# Reviewing a minibinder against a DUF4219 domain protein

The binder covers a surface made mostly of loops on the DUF4219 domain-containing protein of Paxillus rubicundulus Ve08.2h10. That surface runs from a threonine- and glycine-containing segment to a stretch rich in proline and aliphatic side chains.

Target sequence: MGKYDHIPMLTGLENYHAWRTDMKYALGAEDLWCHVSTGTDPSDPLDFASIKPLPTVIVQPTEAETLAIRKWLVDDIKTKGFIHCFLSTPIRQIVPNDQATTVRAIWDIIGRHYRRKDLSTQFVIRKQLAALRMKDASNASRYVGEHLSL

Starting binder, 68 residues: MSFESRYERLRREQLERAEENFREAAAKAKTLEEFEKIAQIFKDYLQDEEAYEEMYRRVLKAFRERMQ

The two are predicted to dock like this:
């Protein structure tokens, strides 16, 4: 935990992208990024999506399969615990806190939350810019029209 | 985005294998109670409630048609 003192608490959209980048590197250093990653970066040979093992015969798992499942669950819990340490109190309240929710699901919830907020901000800005352009175009057209018609 | 990620592919293949496994186990159930115990095992191993519910409906339908 001391070696990650530089990672900010996630407080909102203003630091989400920096937080996300720092979390990715921290989880990578702990060999836990695979619990969050979707395995889509071809430039990173360690970008590997780890999926919960299922037994070959699910109703009769072998001892080895049971141990592999336990290890995966423990690593998933470690990843959830790590991420949770860097969420501000308001953000912790919107994230599921039950045992069945995987860390990938939590990561996706956080990502959708800030993707939605970012799109809403861009929409408002674009709407304001479109309204200003409509006012500017109307004003310019009126000036030119009044000048030319006279 | 528009392409299936490695995770999405692995998960889809896992769900297909799980459904086949569920059908094979359910084929041995003689009562709805036995079927539900088997179904609970599959629910506990899956981590996708929506996919599980769709799988459950398909397998239950086949079970009921077999049992009359």
């Amino acid at each position: 935990m001391g070696k990650y003192d530089h990672i900010p608490m996630l407080t909102g959209l203003e630091n989400y992208h920096a937080w996300r980048t720092d979390m990715k590197y921290a989880l990578g250093a702990e060999d836990l990024w695979c619990h969050v990653s979707t395995g889509t970066d071809p430039s990173d040979p360690l970008d590997f999506a780890s999926i919960k093992p299922l037994p070959t015969v699910i109703v009769q798992p072998t001892e080895a399969e049971t141990l592999a499942i336990r290890k995966w669950l423990v690593d998933d819990i470690k990843t959830k615990g790590f991420i949770h340490c860097f969420l501000s109190t308001p953000i912790r309240q919107i994230v599921p806190n039950d045992q069945a929710t995987t860390v990938r699901a939590i990561w996706d919830i956080i990502g959708r939350h800030y993707r939605r907020k970012d799109l809403s901000t861009q929409f408002v800005i674009r709407k304001q810019l479109a309204a200003l352009r409509m006012k500017d175009a109307s004003n310019a057209s009126r000036y030119v029209g009044e000048h030319l018609s006279l | 985005m528009s392409f299936e990620s490695r995770y999405e592919r692995l998960r889809r293949e896992q769900l297909e294998r799980a459904e086949e496994n569920f059908r094979e186990a359910a084929a041995k159930a003689k009562t709805l109670e036995e079927f539900e115990k088997i179904a609970q095992i599959f629910k506990d191993y899956l981590q996708d409630e929506e996919a599980y519910e769709e799988m459950y409906r398909r397998v239950l339908k086949a079970f009921r048609e077999r049992m009359q």

All structures and effects described here are computed predictions for the interface, and none is measured. Each step makes its swaps in the best design so far.

## Step 1: Arg17 to Val, Tyr45 to Lys

The binder's Arg17 lies against target Leu54. Tyr45, in its second helix, covers target Leu54, Pro55 and Ile58, and its backbone hydrogen-bonds to target Lys52. Against the starting design, predicted binding strongly favors the original, which stays. The variant has no reliable pose. Trading a ring for a charge over this nonpolar patch may be costly, though Val17 could share the blame.

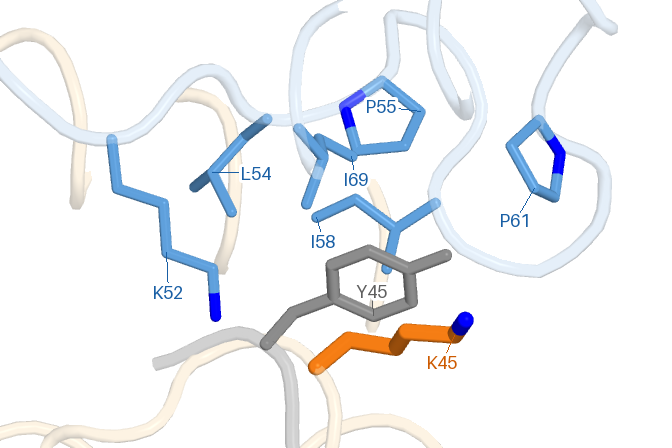
Tyr45 to Lys, laid onto the earlier pose near target Lys52, Leu54, Pro55 and Ile58, with the old side chain gray, the new orange and target residues blue. Throughout, dashed lines are the polar contacts of just the one model drawn; some don't hold up in repeat predictions, and the text doesn't count them.

## Step 2: Arg6 to Lys, Phe42 to Leu

Binder Arg6 pairs its backbone with target Thr38 and touches Gly39, while binder Phe42 rests on target Ile58 and Val59. The variant is predicted to stick about as well as the starting design, which is retained. Lys6 repeats the arginine's contacts. Leu42 only grazes target Ile58, but new packing from binder Ala18, Ile38 and Ile41 may compensate.

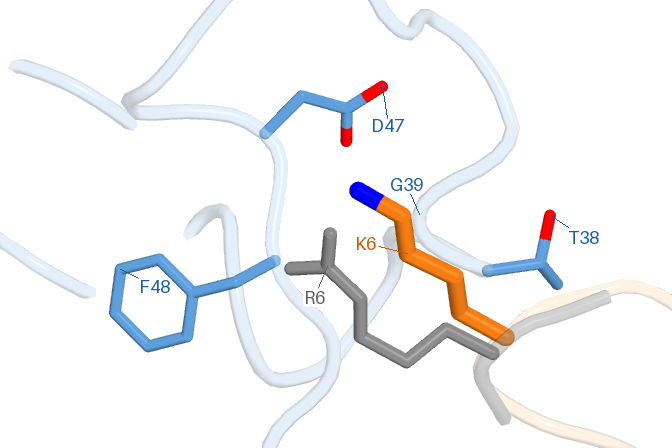
Arg6 to Lys beside target Thr38 and Gly39.

## Step 3: Gln14 to Glu, Gln47 to Leu

Binder Gln14 touches target Ile51 and Leu54 and hydrogen-bonds to the Lys52 backbone. Gln47, in a binder loop, skims target Lys52, Trp72, Leu73, Ala100 and Thr102. These swaps diminish predicted binding and are dropped. Leu47 settles against target Lys52 and Thr102, but Glu14 loses the backbone bond. A carboxylate cannot donate a hydrogen as an amide does, which may explain the decline.

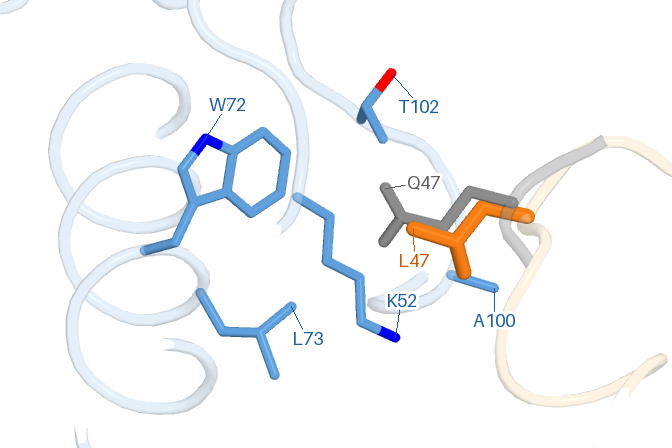
Gln47 to Leu among target Lys52, Trp72, Leu73, Ala100 and Thr102.

## Step 4: Phe42 to Trp, Tyr45 to Phe

Together, the binder's Phe42 and Tyr45 cover target Leu54, Pro55, Ile58 and Val59. Predicted binding strength seems level with the starting design, which stands. Trp42 keeps the old contacts, Phe45 shifts from target Ile58 toward Lys52 and Pro53, and binder Asn21 lets go of Ile58. The tyrosine's hydroxyl appears dispensable in this pairing.

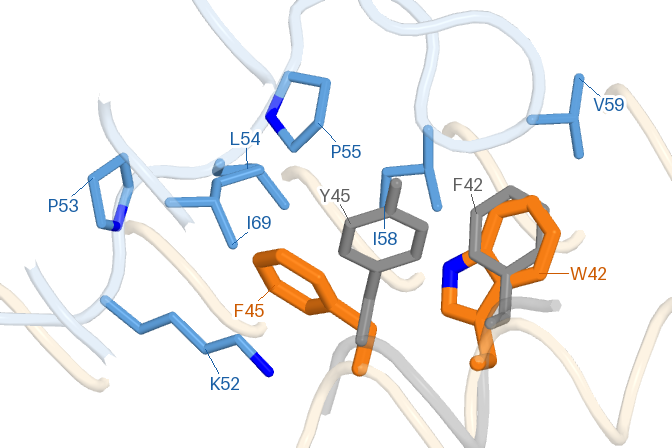
Tyr45 to Phe and Phe42 to Trp along target Lys52 to Pro55, Ile58 and Val59.

## Step 5: Arg6 to Asn

Arg6, at the start of the binder's first helix, touches target Gly39 and pairs backbones with Thr38. The computed verdict is an improved binder, and Asn6 is carried forward. It keeps those contacts and adds a hydrogen bond to the target's Gly39 backbone. A short amide probably suits this exposed main chain better than the long, flexible arginine or lysine.

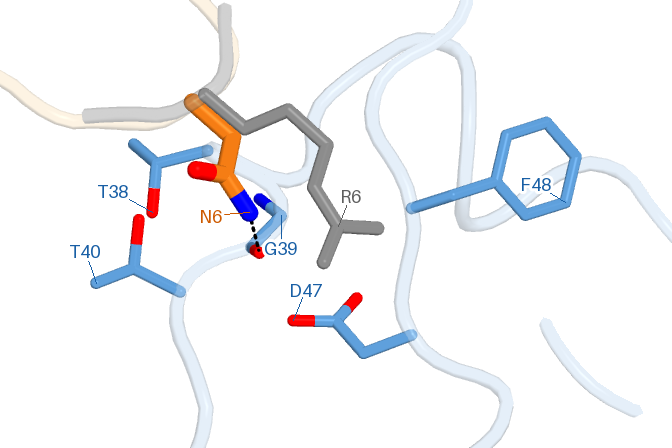
Arg6 to Asn beside target Thr38, Gly39 and Thr40.

## Step 6: Asn6 to Glu, Tyr45 to Leu

Binder Asn6 bonds to target Thr38 and Gly39, and Tyr45 now hydrogen-bonds along the target backbone from Lys52 to Leu54. Carrying these swaps, the binder is expected to attach far less firmly, so both are discarded. Glu6 trades the Gly39 bond for one to target Ala49. Leu45 still packs, but cannot make the tyrosine's side-chain bonds, and binder Phe42 leaves target Val59. Either swap could be responsible.

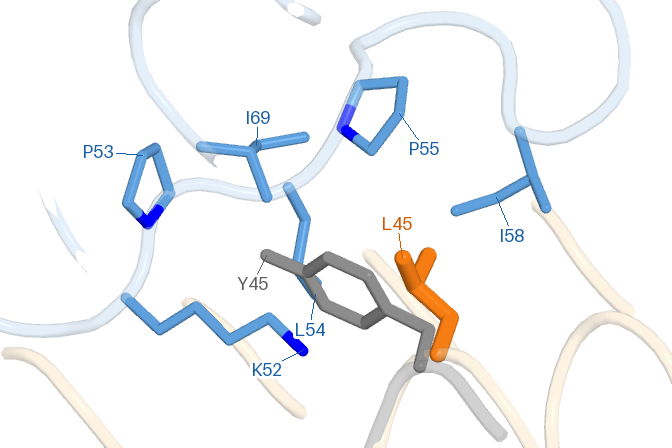
Tyr45 to Leu beside target Lys52, Pro53, Leu54, Pro55 and Ile58.

## Step 7: Ser5 to Thr, Tyr45 to His

Binder Ser5 touches target Thr38, and Tyr45 spans target Lys52 to Ile58. Against the best design so far, the predicted advantage goes to the variant, and both swaps are kept. Thr5 stays on Thr38. His45 keeps its backbone bond to Lys52 and packs on Pro55 and Ile58, yet gives up the tyrosine's other bonds. The contacts do not explain the gain, and neither swap can be credited alone.

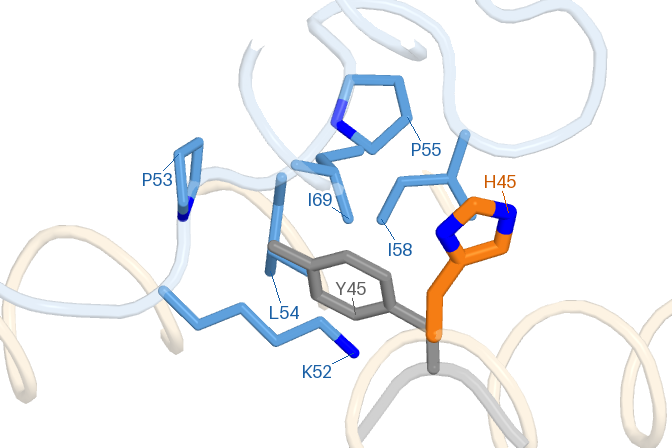
Tyr45 to His near target Lys52, Pro55 and Ile58.

## Step 8: Tyr7 to Asp, Arg11 to Lys

Binder Tyr7 pairs backbones with target Thr38 and nestles among Thr38, Ala49, Ile51 and Arg104. Binder Arg11 just brushes target Ile51. The variant is predicted to stick far worse than the best design so far and is dropped. No dependable pose emerges. Replacing a well-packed ring with a small charged group is the likelier cause, since the other swap is mild.

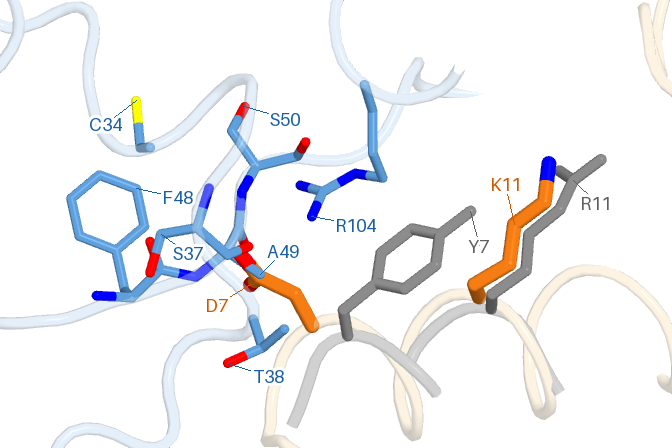
Tyr7 to Asp and Arg11 to Lys, laid onto the earlier pose near target Thr38, Ala49 and Arg104.

## Step 9: Tyr7 to Phe, Ala18 to Met

Binder Tyr7 sits between target Thr38 and Arg104, while Ala18 scarcely reaches target Leu54 and Ile58. Modelled binding is greatly diminished, and neither swap is kept. Met18 packs on Leu54. Phe7 loses target Ala49, and binder Asn6 exchanges its bonds to target Gly39 and Thr40 for one to Ala49. The missing hydroxyl may unsettle this end of the helix, though Met18 could contribute.

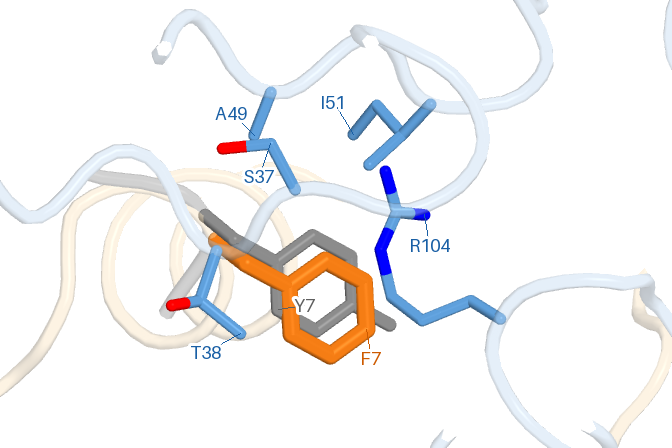
Tyr7 to Phe among target Thr38, Ala49, Ile51 and Arg104.

## Step 10: Tyr7 to Met, Phe42 to Arg

Binder Tyr7 contacts target Thr38, Ala49, Ile51 and Arg104, and Phe42 leans on target Ile58. Predicted binding strength seems far lower than for the best design so far, which remains. The variant cannot be placed with confidence. Removing a ring from each end of the interface, with a charge introduced beside Ile58, plausibly undermines both footholds.

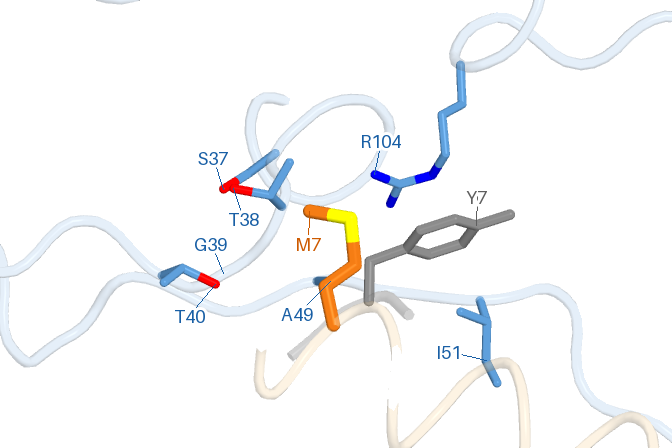
Tyr7 to Met, laid onto the earlier pose near target Thr38, Ala49, Ile51 and Arg104.

## Step 11: Gln47 to Met, Met55 to Ile

Binder Gln47 hydrogen-bonds to target Lys52, while Met55, in the third helix, has no lasting target contact. The prediction is an improved binder, and both swaps go forward. Met47 gives up the bond and packs against target Lys52, Leu73 and Ala100, a largely nonpolar spot that probably suits a flexible hydrophobic chain. Ile55 makes no steady contact either.

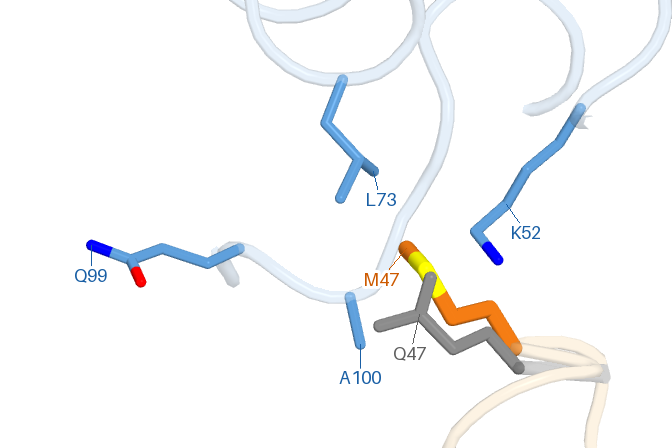
Gln47 to Met among target Lys52, Leu73, Gln99 and Ala100.

## Step 12: Ala18 to Val, Phe22 to Met

Binder Ala18 grazes target Leu54, and Phe22 now rests on target Ile58. With these swaps, the binder is expected to attach less firmly, and they are set aside. Val18 reaches Ile58, but Met22 loses steady contact. Binder Asn21 stops packing on target Thr56 and Ile58, and Asn6 loses its bond to target Gly39. The valine's new contact apparently falls short of replacing these.

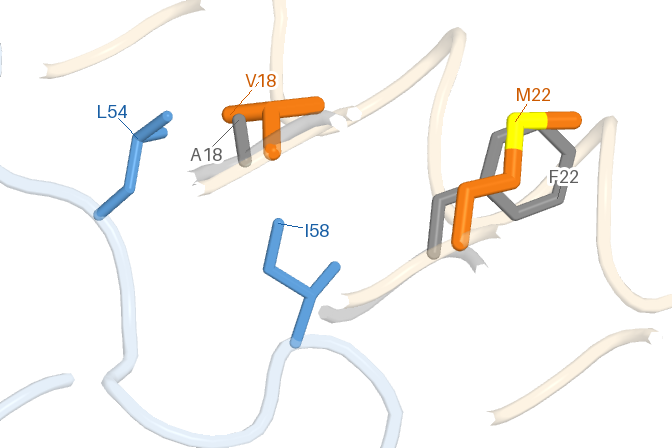
Ala18 to Val and Phe22 to Met beside target Leu54 and Ile58.

## Step 13: Thr5 to Gln, Gln14 to Leu

Binder Thr5 touches target Thr38 and Thr40. Gln14 bonds to the target's Lys52 backbone and lies against Leu54. Predicted binding heavily favors the best design so far, which stays. The variant finds no credible pose. Like glutamate in step 3, leucine cannot donate that hydrogen bond, which suggests the amide matters, although both swaps came with a companion.

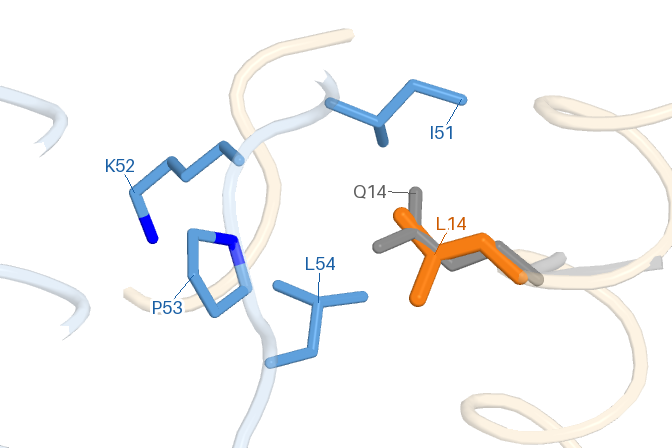
Gln14 to Leu, laid onto the earlier pose near target Ile51, Lys52 and Leu54.

## Step 14: Leu10 to Tyr

Leu10, in the binder's first helix, packs against target Ile51. The binder bearing Tyr10 is predicted to stick worse, so leucine stays. The ring still touches Ile51, but binder Thr5 leaves target Thr38, and Asn6 loses its bonds to Thr38 and Gly39. The extra bulk probably levers the helix tip off that loop, outweighing contacts gained farther along.

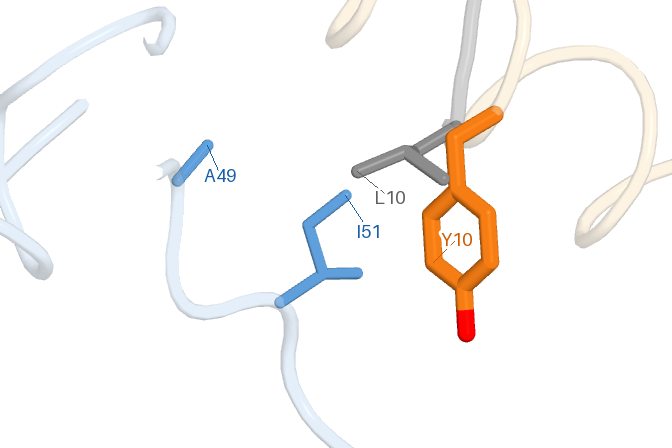
Leu10 to Tyr beside target Ala49 and Ile51.

## Step 15: Tyr7 to Phe, Leu46 to Asn

Binder Tyr7 lies among target Thr38, Ala49, Ile51 and Arg104, and Leu46 lightly touches target Leu54. Computed binding drops sharply, and the pair is discarded. Phe7 keeps the tyrosine's contacts, Asn46 makes no steady ones, and binder Phe42 leaves target Ile58. As in step 9, binder Asn6 shifts its bond from target Gly39 to Ala49. The repetition hints at a role for the hydroxyl without isolating it.

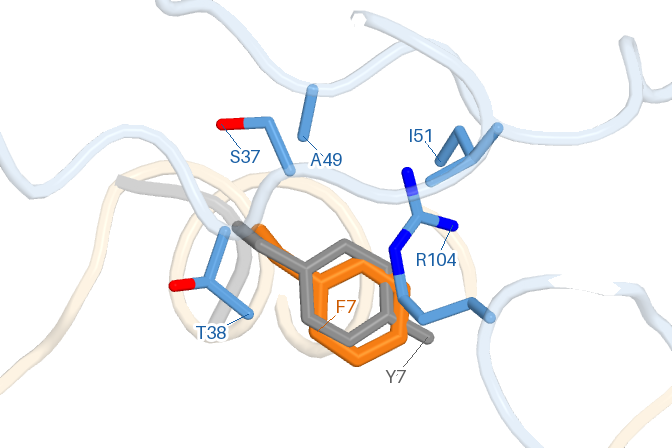
Tyr7 to Phe near target Ser37, Thr38, Ala49, Ile51 and Arg104.

## Step 16: Met47 to Gln

Binder Met47 packs against target Lys52, Leu73 and Ala100. Predicted binding strength seems lower with glutamine, so methionine is retained. Gln47 restores the hydrogen bond to Lys52 but loses the packing. Because Ile55 is still present, this reversal isolates a benefit from Met47 and suggests that nonpolar contact is worth more here than the bond.

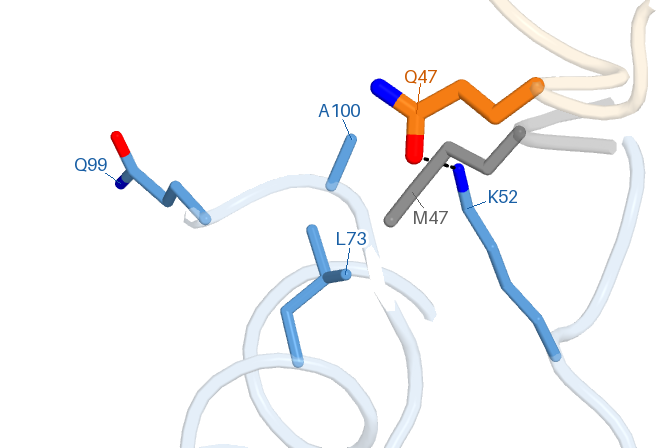
Met47 to Gln among target Lys52, Leu73, Gln99 and Ala100.

## Step 17: Leu10 to Tyr, Arg11 to Tyr

Binder Leu10 rests on target Ile51, which Arg11 only brushes. The modelled verdict is a badly impaired binder, and neither swap is kept. Tyr10 touches Ile51, while Tyr11 finds no lasting partner. Binder Thr5 and Asn6 lose the same contacts as in step 14, again suggesting crowding. The contacts leave the steeper fall unexplained.

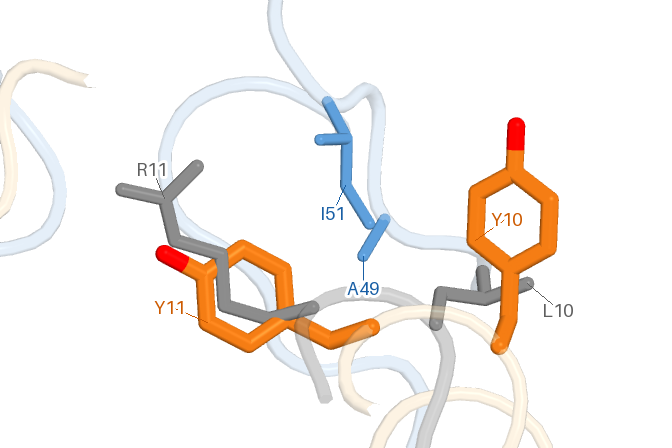
Leu10 to Tyr and Arg11 to Tyr near target Ala49 and Ile51.

## Step 18: Tyr7 to Arg

Binder Tyr7 pairs backbones with target Thr38 and packs against Ala49, Ile51 and Arg104. Carrying Arg7, the binder is expected to attach far less firmly, so tyrosine stays. The arginine still touches Thr38 and Ala49, but loses Ile51 and the backbone pairing, and binder Asn6 comes away from the loop. Repulsion from the nearby target Arg104 probably compounds the loss of the ring.

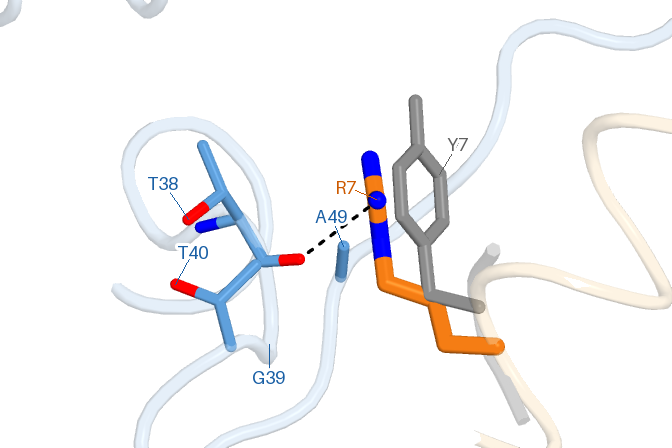
Tyr7 to Arg, with the old binder laid onto the new pose, beside target Thr38, Gly39, Thr40 and Ala49.

## Step 19: Asn21 to Ala

Binder Asn21 touches target Thr56 and Ile58. Against the best design so far, predicted binding is roughly a tie, and the swap is not adopted. Ala21 still reaches Ile58, and binder Ile38 picks up target Val59. The amide seems to contribute little.

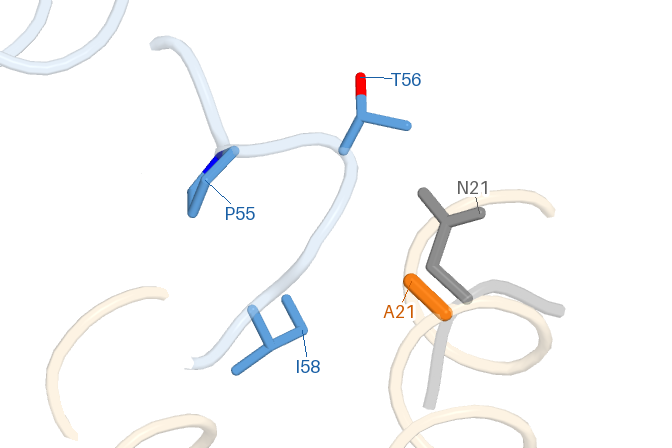
Asn21 to Ala near target Pro55, Thr56 and Ile58.

## The resulting design

The best design overall comes from step 11 and carries Thr5, Asn6, His45, Met47 and Ile55. Its predicted binding is far better than the starting design's, and its interface is modelled with confidence.

Final sequence: MSFETNYERLRREQLERAEENFREAAAKAKTLEEFEKIAQIFKDHLMDEEAYEEIYRRVLKAFRERMQ

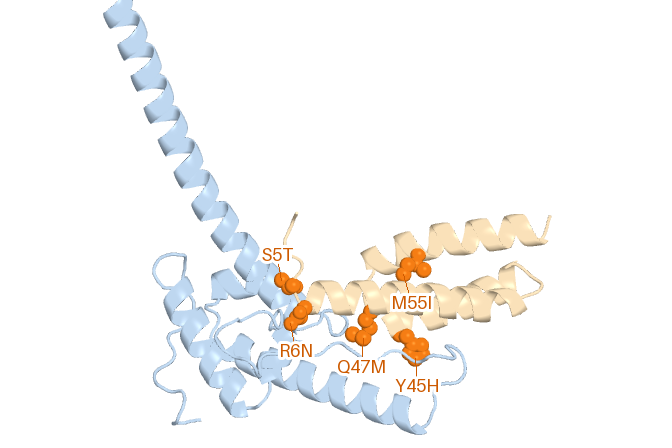
The whole final complex, with the target pale blue, the binder pale orange and side chains that differ from the start as orange spheres.

## What this target wants

The predictions favor a binder whose first helix sits snugly on the target's Thr38 to Thr40 loop. Binder Asn6 supplies a short amide for the Gly39 backbone, and Tyr7 supplies backbone pairing and a ring among target Thr38, Ala49, Ile51 and Arg104. Every variant lacking Tyr7 fares far worse, though only arginine is tested alone. Leu10 offers a suitably modest hydrophobic side chain for target Ile51, and Gln14 appears valuable as a donor to the target's Lys52 backbone.

Farther along, the predictions favor nonpolar cover for target Ile58 from binder Phe22, Ile41 and Phe42, and a flexible hydrophobic Met47 against target Lys52, Leu73 and Ala100. Rings at binder position 45, over target Pro55, fare better than leucine or lysine, always with other swaps present. Binder positions 21 and 42 allow some latitude. The predictions discourage positive charge near target Arg104, a bulky ring at binder position 10 and, more tentatively, charged side chains over the target's Leu54 to Ile58 patch.